# Mutating a nanobody against acyl carrier protein

The target is acyl carrier protein from Streptomycetaceae: MSTSTAEEGLVRRIAELLREVVGEDRAWLDAVGPDTRVDGELLVESHELASWNLALRHHYGDQVDLVAHVAGLDIDQIIELTVGDVAAHVTARREDGEDGATAAAAGPAGATSPTRSAGPTGSGV

The starting nanobody, numbered sequentially along its chain: QVQLQESGGGLVQAGGSLRLSCAASGNIFPGRLMGWYRQAPGKEREFVAAIFGDVIIKYADSVKGRFTISRDNAKNTVYLQMNSLKPEDTAVYYCASPSLGYWGQGTQVTVSS

All structures and binding changes here are computed predictions rather than measurements.

## D54I and P98I

Would the D54I/P98I nanobody be a stronger or a weaker candidate than the starting design? Weaker, the prediction says. I54 still touches target S46 but loses the aspartate's hydrogen bond, a possible cause. I98 meets target I79 as proline does, and the whole pose shifts.

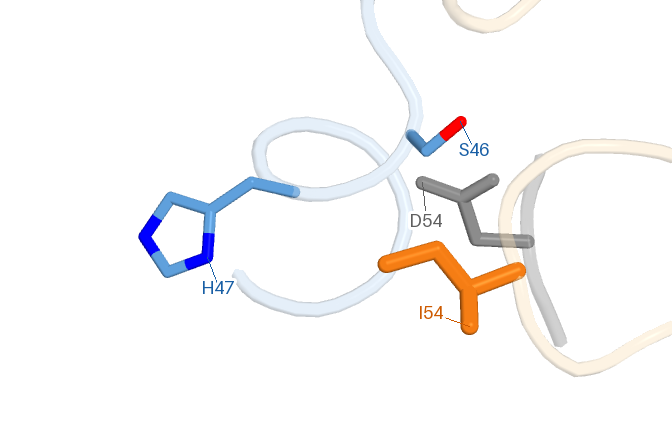
D54I near target S46 and H47, with the old binder overlaid on the new pose (old side chain gray, new orange, target blue). Only one of the repeated predictions is pictured each time, with dashes for its possible hydrogen bonds; the discussion ignores those that don't recur across predictions.

## D54L and K58Y

Do D54L and K58Y leave predicted binding better or worse? Worse. The pose shifts, and Y58 keeps hydrogen bonding to the target backbone while adding contact with target I75. Position 54 again loses its bond to target S46, which may be the shared cost.

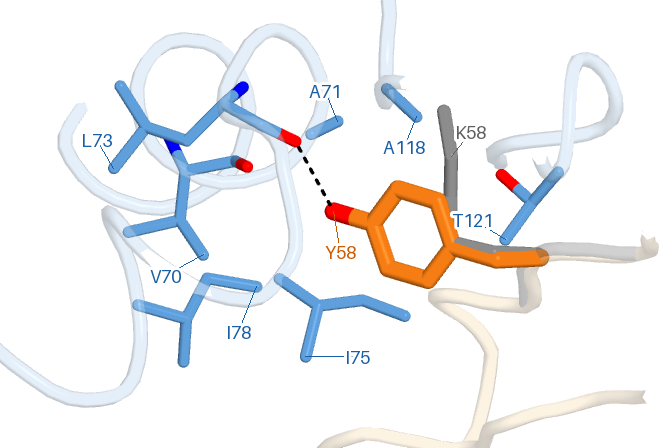
K58Y near target V70, L73, I75 and I78, with the old binder overlaid on the new pose.

## G53F

Does G53F leave binding unchanged? No, predicted binding goes up, and this becomes the running best. Glycine only grazes target S46, whereas phenylalanine lies against E45, S46 and L49. Covering that surface apparently outweighs the contacts binder R32 loses as the pose shifts.

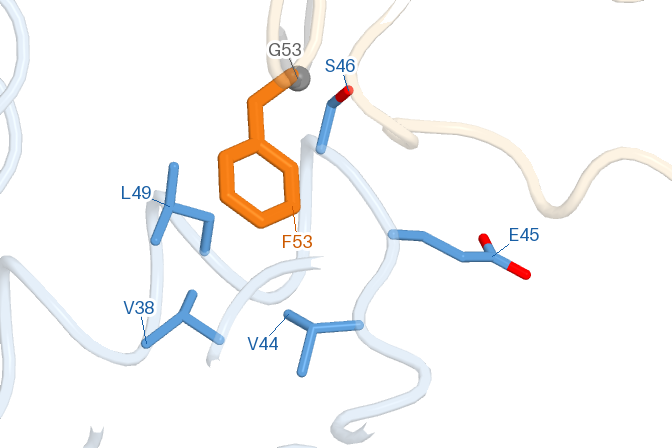
G53F among target V38, V44, E45, S46 and L49.

## G31K and S99D

Would you expect G31K with S99D to loosen the binder's hold? Yes, the modelled hold loosens greatly. K31 forms a salt bridge with target E45, and D99 another with target R37. But D99 also replaces a hydrogen bond to target D39 with a nearby like charge, a plausible penalty.

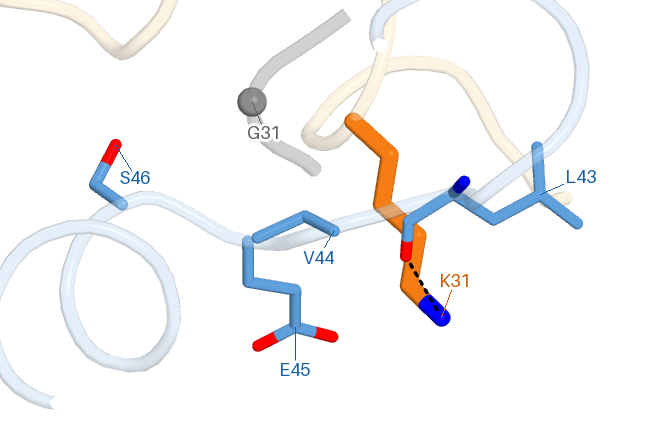
G31K beside target L43, V44, E45 and S46.

## L100V and Y102D

Would L100V with Y102D make a stronger or a weaker candidate? Stronger, by prediction, so both join G53F in the running best. V100 rests on target G40 just as leucine does, and neither residue at 102 keeps a lasting hold on the target. The contacts do not explain the gain.

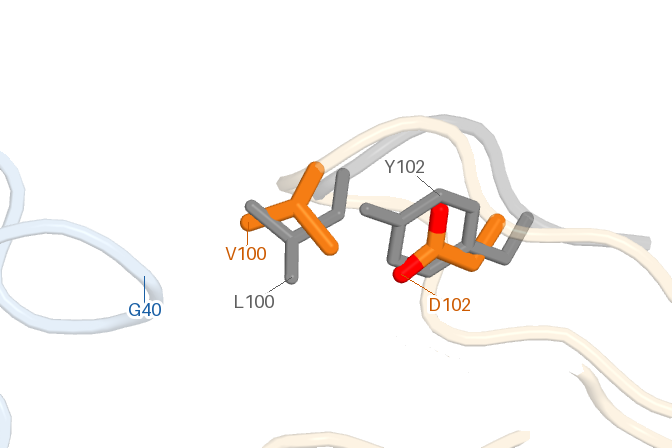
L100V and Y102D with target G40.

## F53M

Does F53M leave the binder better or worse off than the running best? Neither; predicted binding looks about equal, and F53 stays. In the running best, F53 touches target V38, V44, E45, S46 and L49. Methionine keeps only L49, so that hydrophobic contact may be the valuable one.

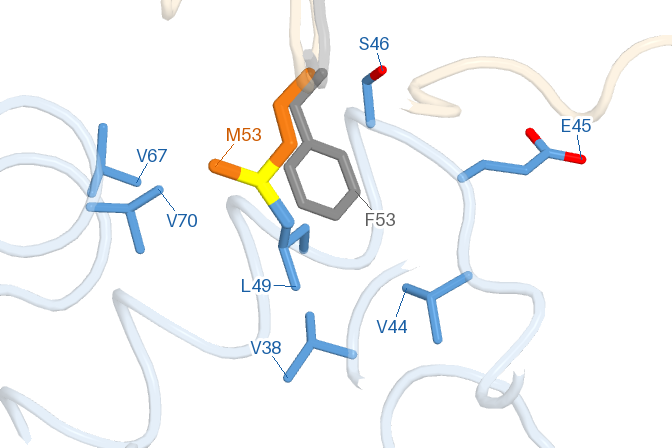
F53M near target V38, V44, E45, S46 and L49.

## F29L

Does F29L leave predicted binding unchanged? Yes, roughly, and F29 is retained. Leucine still meets target L43 and E45, trading R116 for V44. An aromatic ring seems optional here.

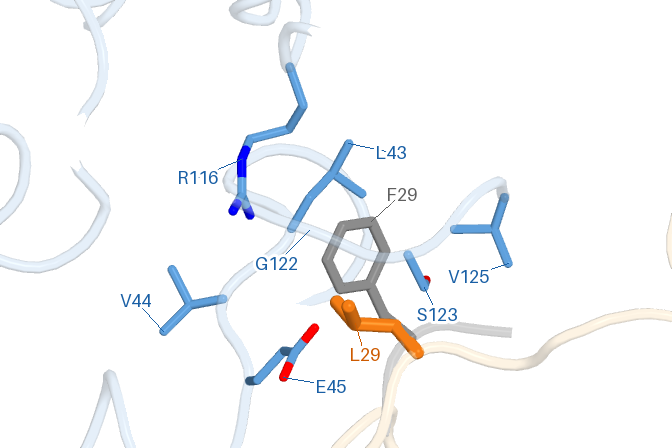
F29L beside target L43, V44, E45 and R116.

## F52Y and S99F

Should F52Y with S99F loosen the hold? Yes, a large loss is predicted. Y52 keeps phenylalanine's partners, while F99 abandons target D39, hydrogen bond included, for R37, G40 and E41. That makes position 99 the likelier culprit, though the pair cannot prove it.

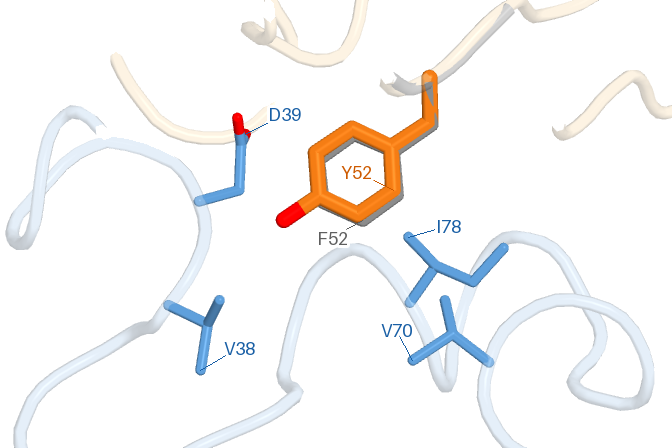
F52Y near target V38, D39, V70 and I78.

## L33F and F53Y

Is the L33F/F53Y mutant a stronger or a weaker candidate? Weaker, as modelled. F33 still touches target I75, I78 and I79, and Y53 keeps the contacts of F53. Extra bulk or the added hydroxyl might fit poorly, but the contacts offer no clear reason.

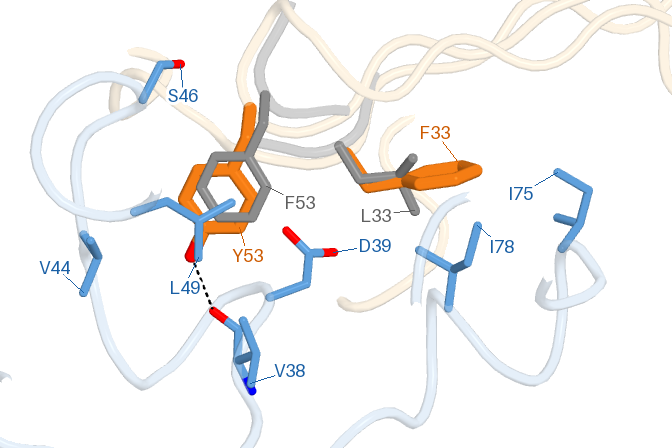
L33F and F53Y with target D39, S46, L49, I75 and I78.

## L33A

Does L33A leave predicted binding better or worse? Worse. Alanine keeps the backbone hydrogen bond to target D39 but cannot reach I75, I78 or I79. Binder F52 picks up I75 and I79 while letting go of target D39 and V70, apparently an incomplete repair.

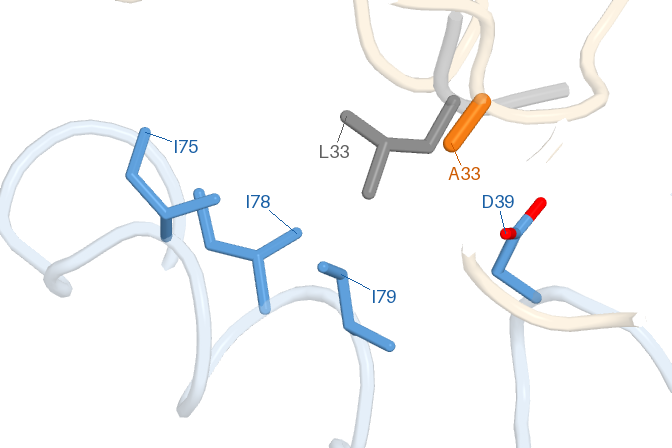
L33A facing target D39, I75, I78 and I79.

## R32Y and F52L

Do R32Y and F52L leave binding unchanged? No, computed binding goes down. Y32 trades the salt bridge with target D39 for a hydrogen bond to the backbone of G40. The smaller L52 only brushes target D39, V70 and I78, where the ring sits snugly. Either loss could matter.

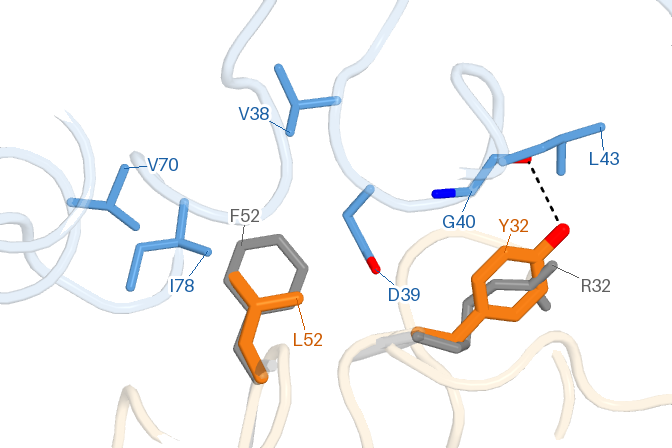
R32Y and F52L near target D39, G40, L43, V70 and I78.

## I56S

Would you expect I56S to loosen the hold? Yes, it loosens in the prediction. Isoleucine sits against target V70 and A71, which the short, polar serine scarcely reaches. This patch of helix seems to prefer a hydrophobic partner.

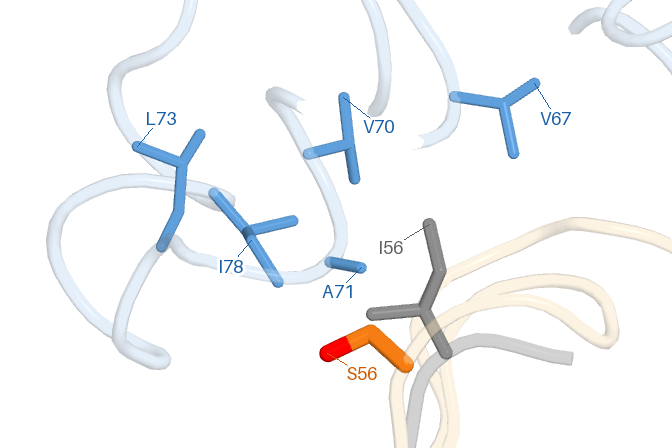
I56S near target V67, V70, A71, L73 and I78.

## L33M and D54W

Would L33M with D54W be stronger or weaker? Far weaker, by prediction. M33 stays with target D39 but leaves I75, I78 and I79, and W54 touches target S46 without the hydrogen bond. Lost hydrophobic and polar contacts may both contribute.

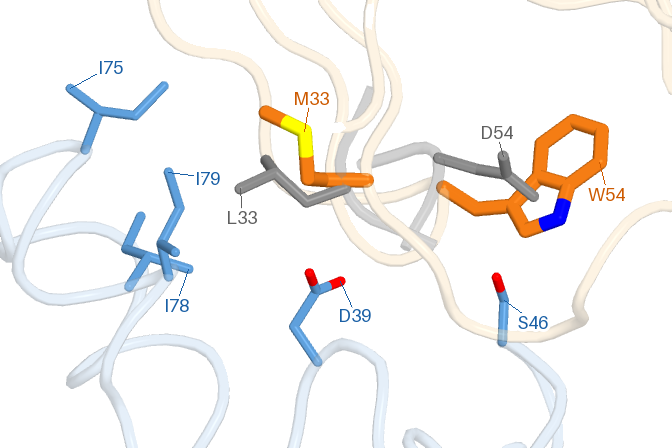
L33M and D54W with target D39, S46, I75, I78 and I79.

## L33K and F53Y

Do L33K and F53Y leave predicted binding better or worse? Far worse. The modelled pose is too uncertain to read contacts from. A charge where leucine meets the target's isoleucines is a reasonable suspect, since F53Y also appears in a milder loss alongside L33F.

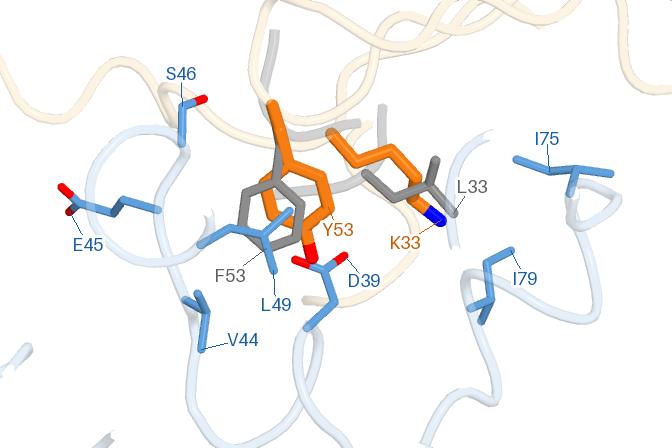
L33K and F53Y with target D39, S46, L49, I75 and I79.

## D54S and S99V

Do D54S and S99V leave binding unchanged? No, predicted binding falls. S54 hardly reaches target S46, and V99 touches target D39 and I79 but has no hydroxyl to offer. Each position gives up a hydrogen bond, and either could account for the drop.

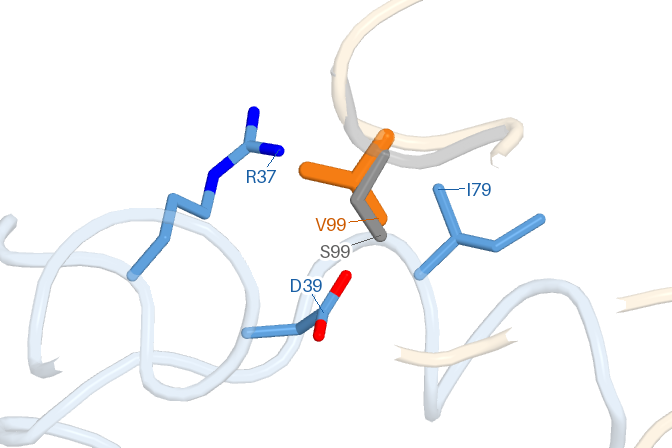
S99V beside target R37, D39 and I79.

## L33R and I56F

Would L33R with I56F loosen the hold? Yes, sharply, according to the prediction. No reliable pose emerges, so any reason is conjecture. Arginine would bring charge to the target's isoleucines, and F56 might crowd target V70 and A71.

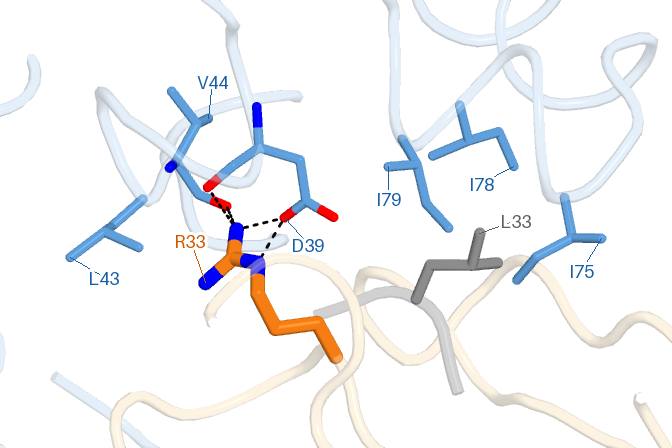
L33R with target D39, I75, I78 and I79.

## L33H

Is the L33H mutant a stronger or a weaker candidate? Far weaker, as computed. Histidine adds a hydrogen bond to target D39 and still touches I79, but loses I75 and I78. This single mutation suggests that a new polar bond cannot repay the loss of leucine's hydrophobic fit.

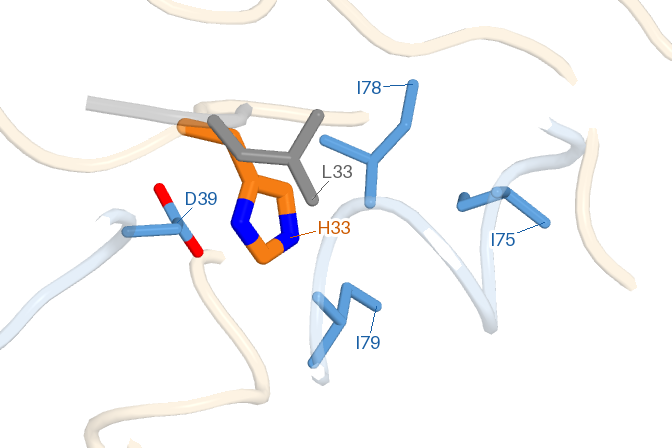
L33H facing target D39, I75, I78 and I79.

## F29Y and S99I

Do F29Y and S99I leave predicted binding better or worse? Much worse. Y29 keeps target L43 and E45 but loses R116, which F29L gives up harmlessly. I99 touches target D39 without serine's hydrogen bond, a likelier cause, though tyrosine may share the blame.

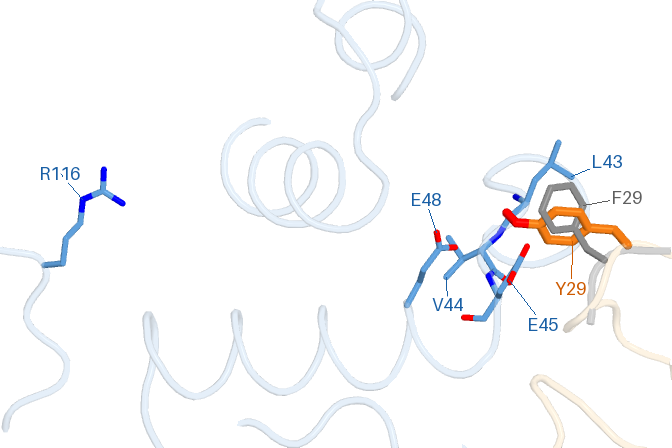
F29Y near target L43, V44, E45, E48 and R116.

## G31N

Does G31N leave binding unchanged? No, modelled binding goes down. Where glycine only skims the target, asparagine hydrogen bonds to target V44 and S46. Meanwhile, binder F29 loses target E45 and binder L33 loses target I79, so a side chain here may unsettle its neighbors.

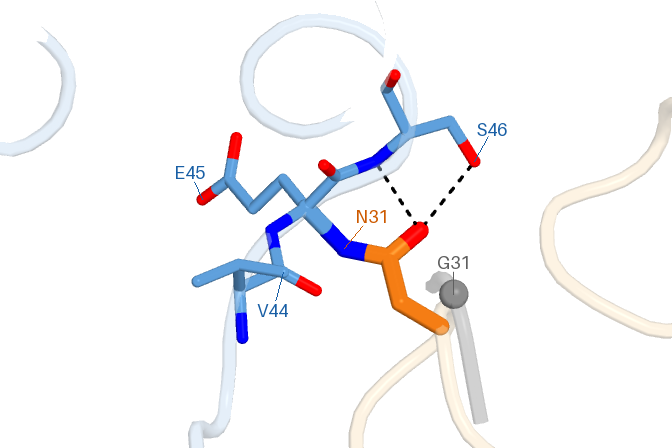
G31N beside target V44, E45 and S46.

## The design with G53F, L100V and Y102D

The overall best carries these three mutations and is predicted, with a confidently modelled interface, to bind far better than the start: QVQLQESGGGLVQAGGSLRLSCAASGNIFPGRLMGWYRQAPGKEREFVAAIFFDVIIKYADSVKGRFTISRDNAKNTVYLQMNSLKPEDTAVYYCASPSVGDWGQGTQVTVSS

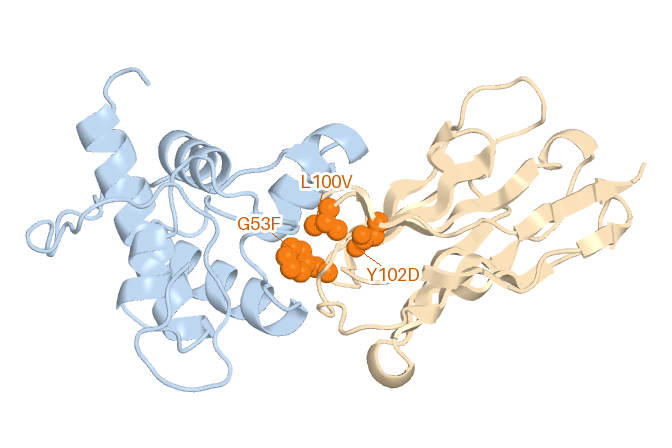
The final complex, with the target pale blue, the binder pale orange and the mutated side chains as orange spheres.

What, then, does this target want? The predictions favor well-fitted hydrophobic side chains against its helices. Binder L33 meets target I75, I78 and I79, and every mutant replacing it fares worse, especially those with lysine, arginine, histidine or methionine there. Position 53 benefits from a large nonpolar residue, phenylalanine or methionine, that reaches target L49. Binder F52 and I56 cover target V70, while position 29 accepts phenylalanine or leucine.

Around that core, the predictions favor keeping binder R32 and S99 paired with target D39, and binder D54 bonded to target S46, though this evidence comes from double mutants. V100 and D102 are likewise supported only as a pair. The predictions argue against shrinking 33 or 56, placing a negative charge beside target D39, or replacing binder G31, where new contacts come with weaker predicted binding.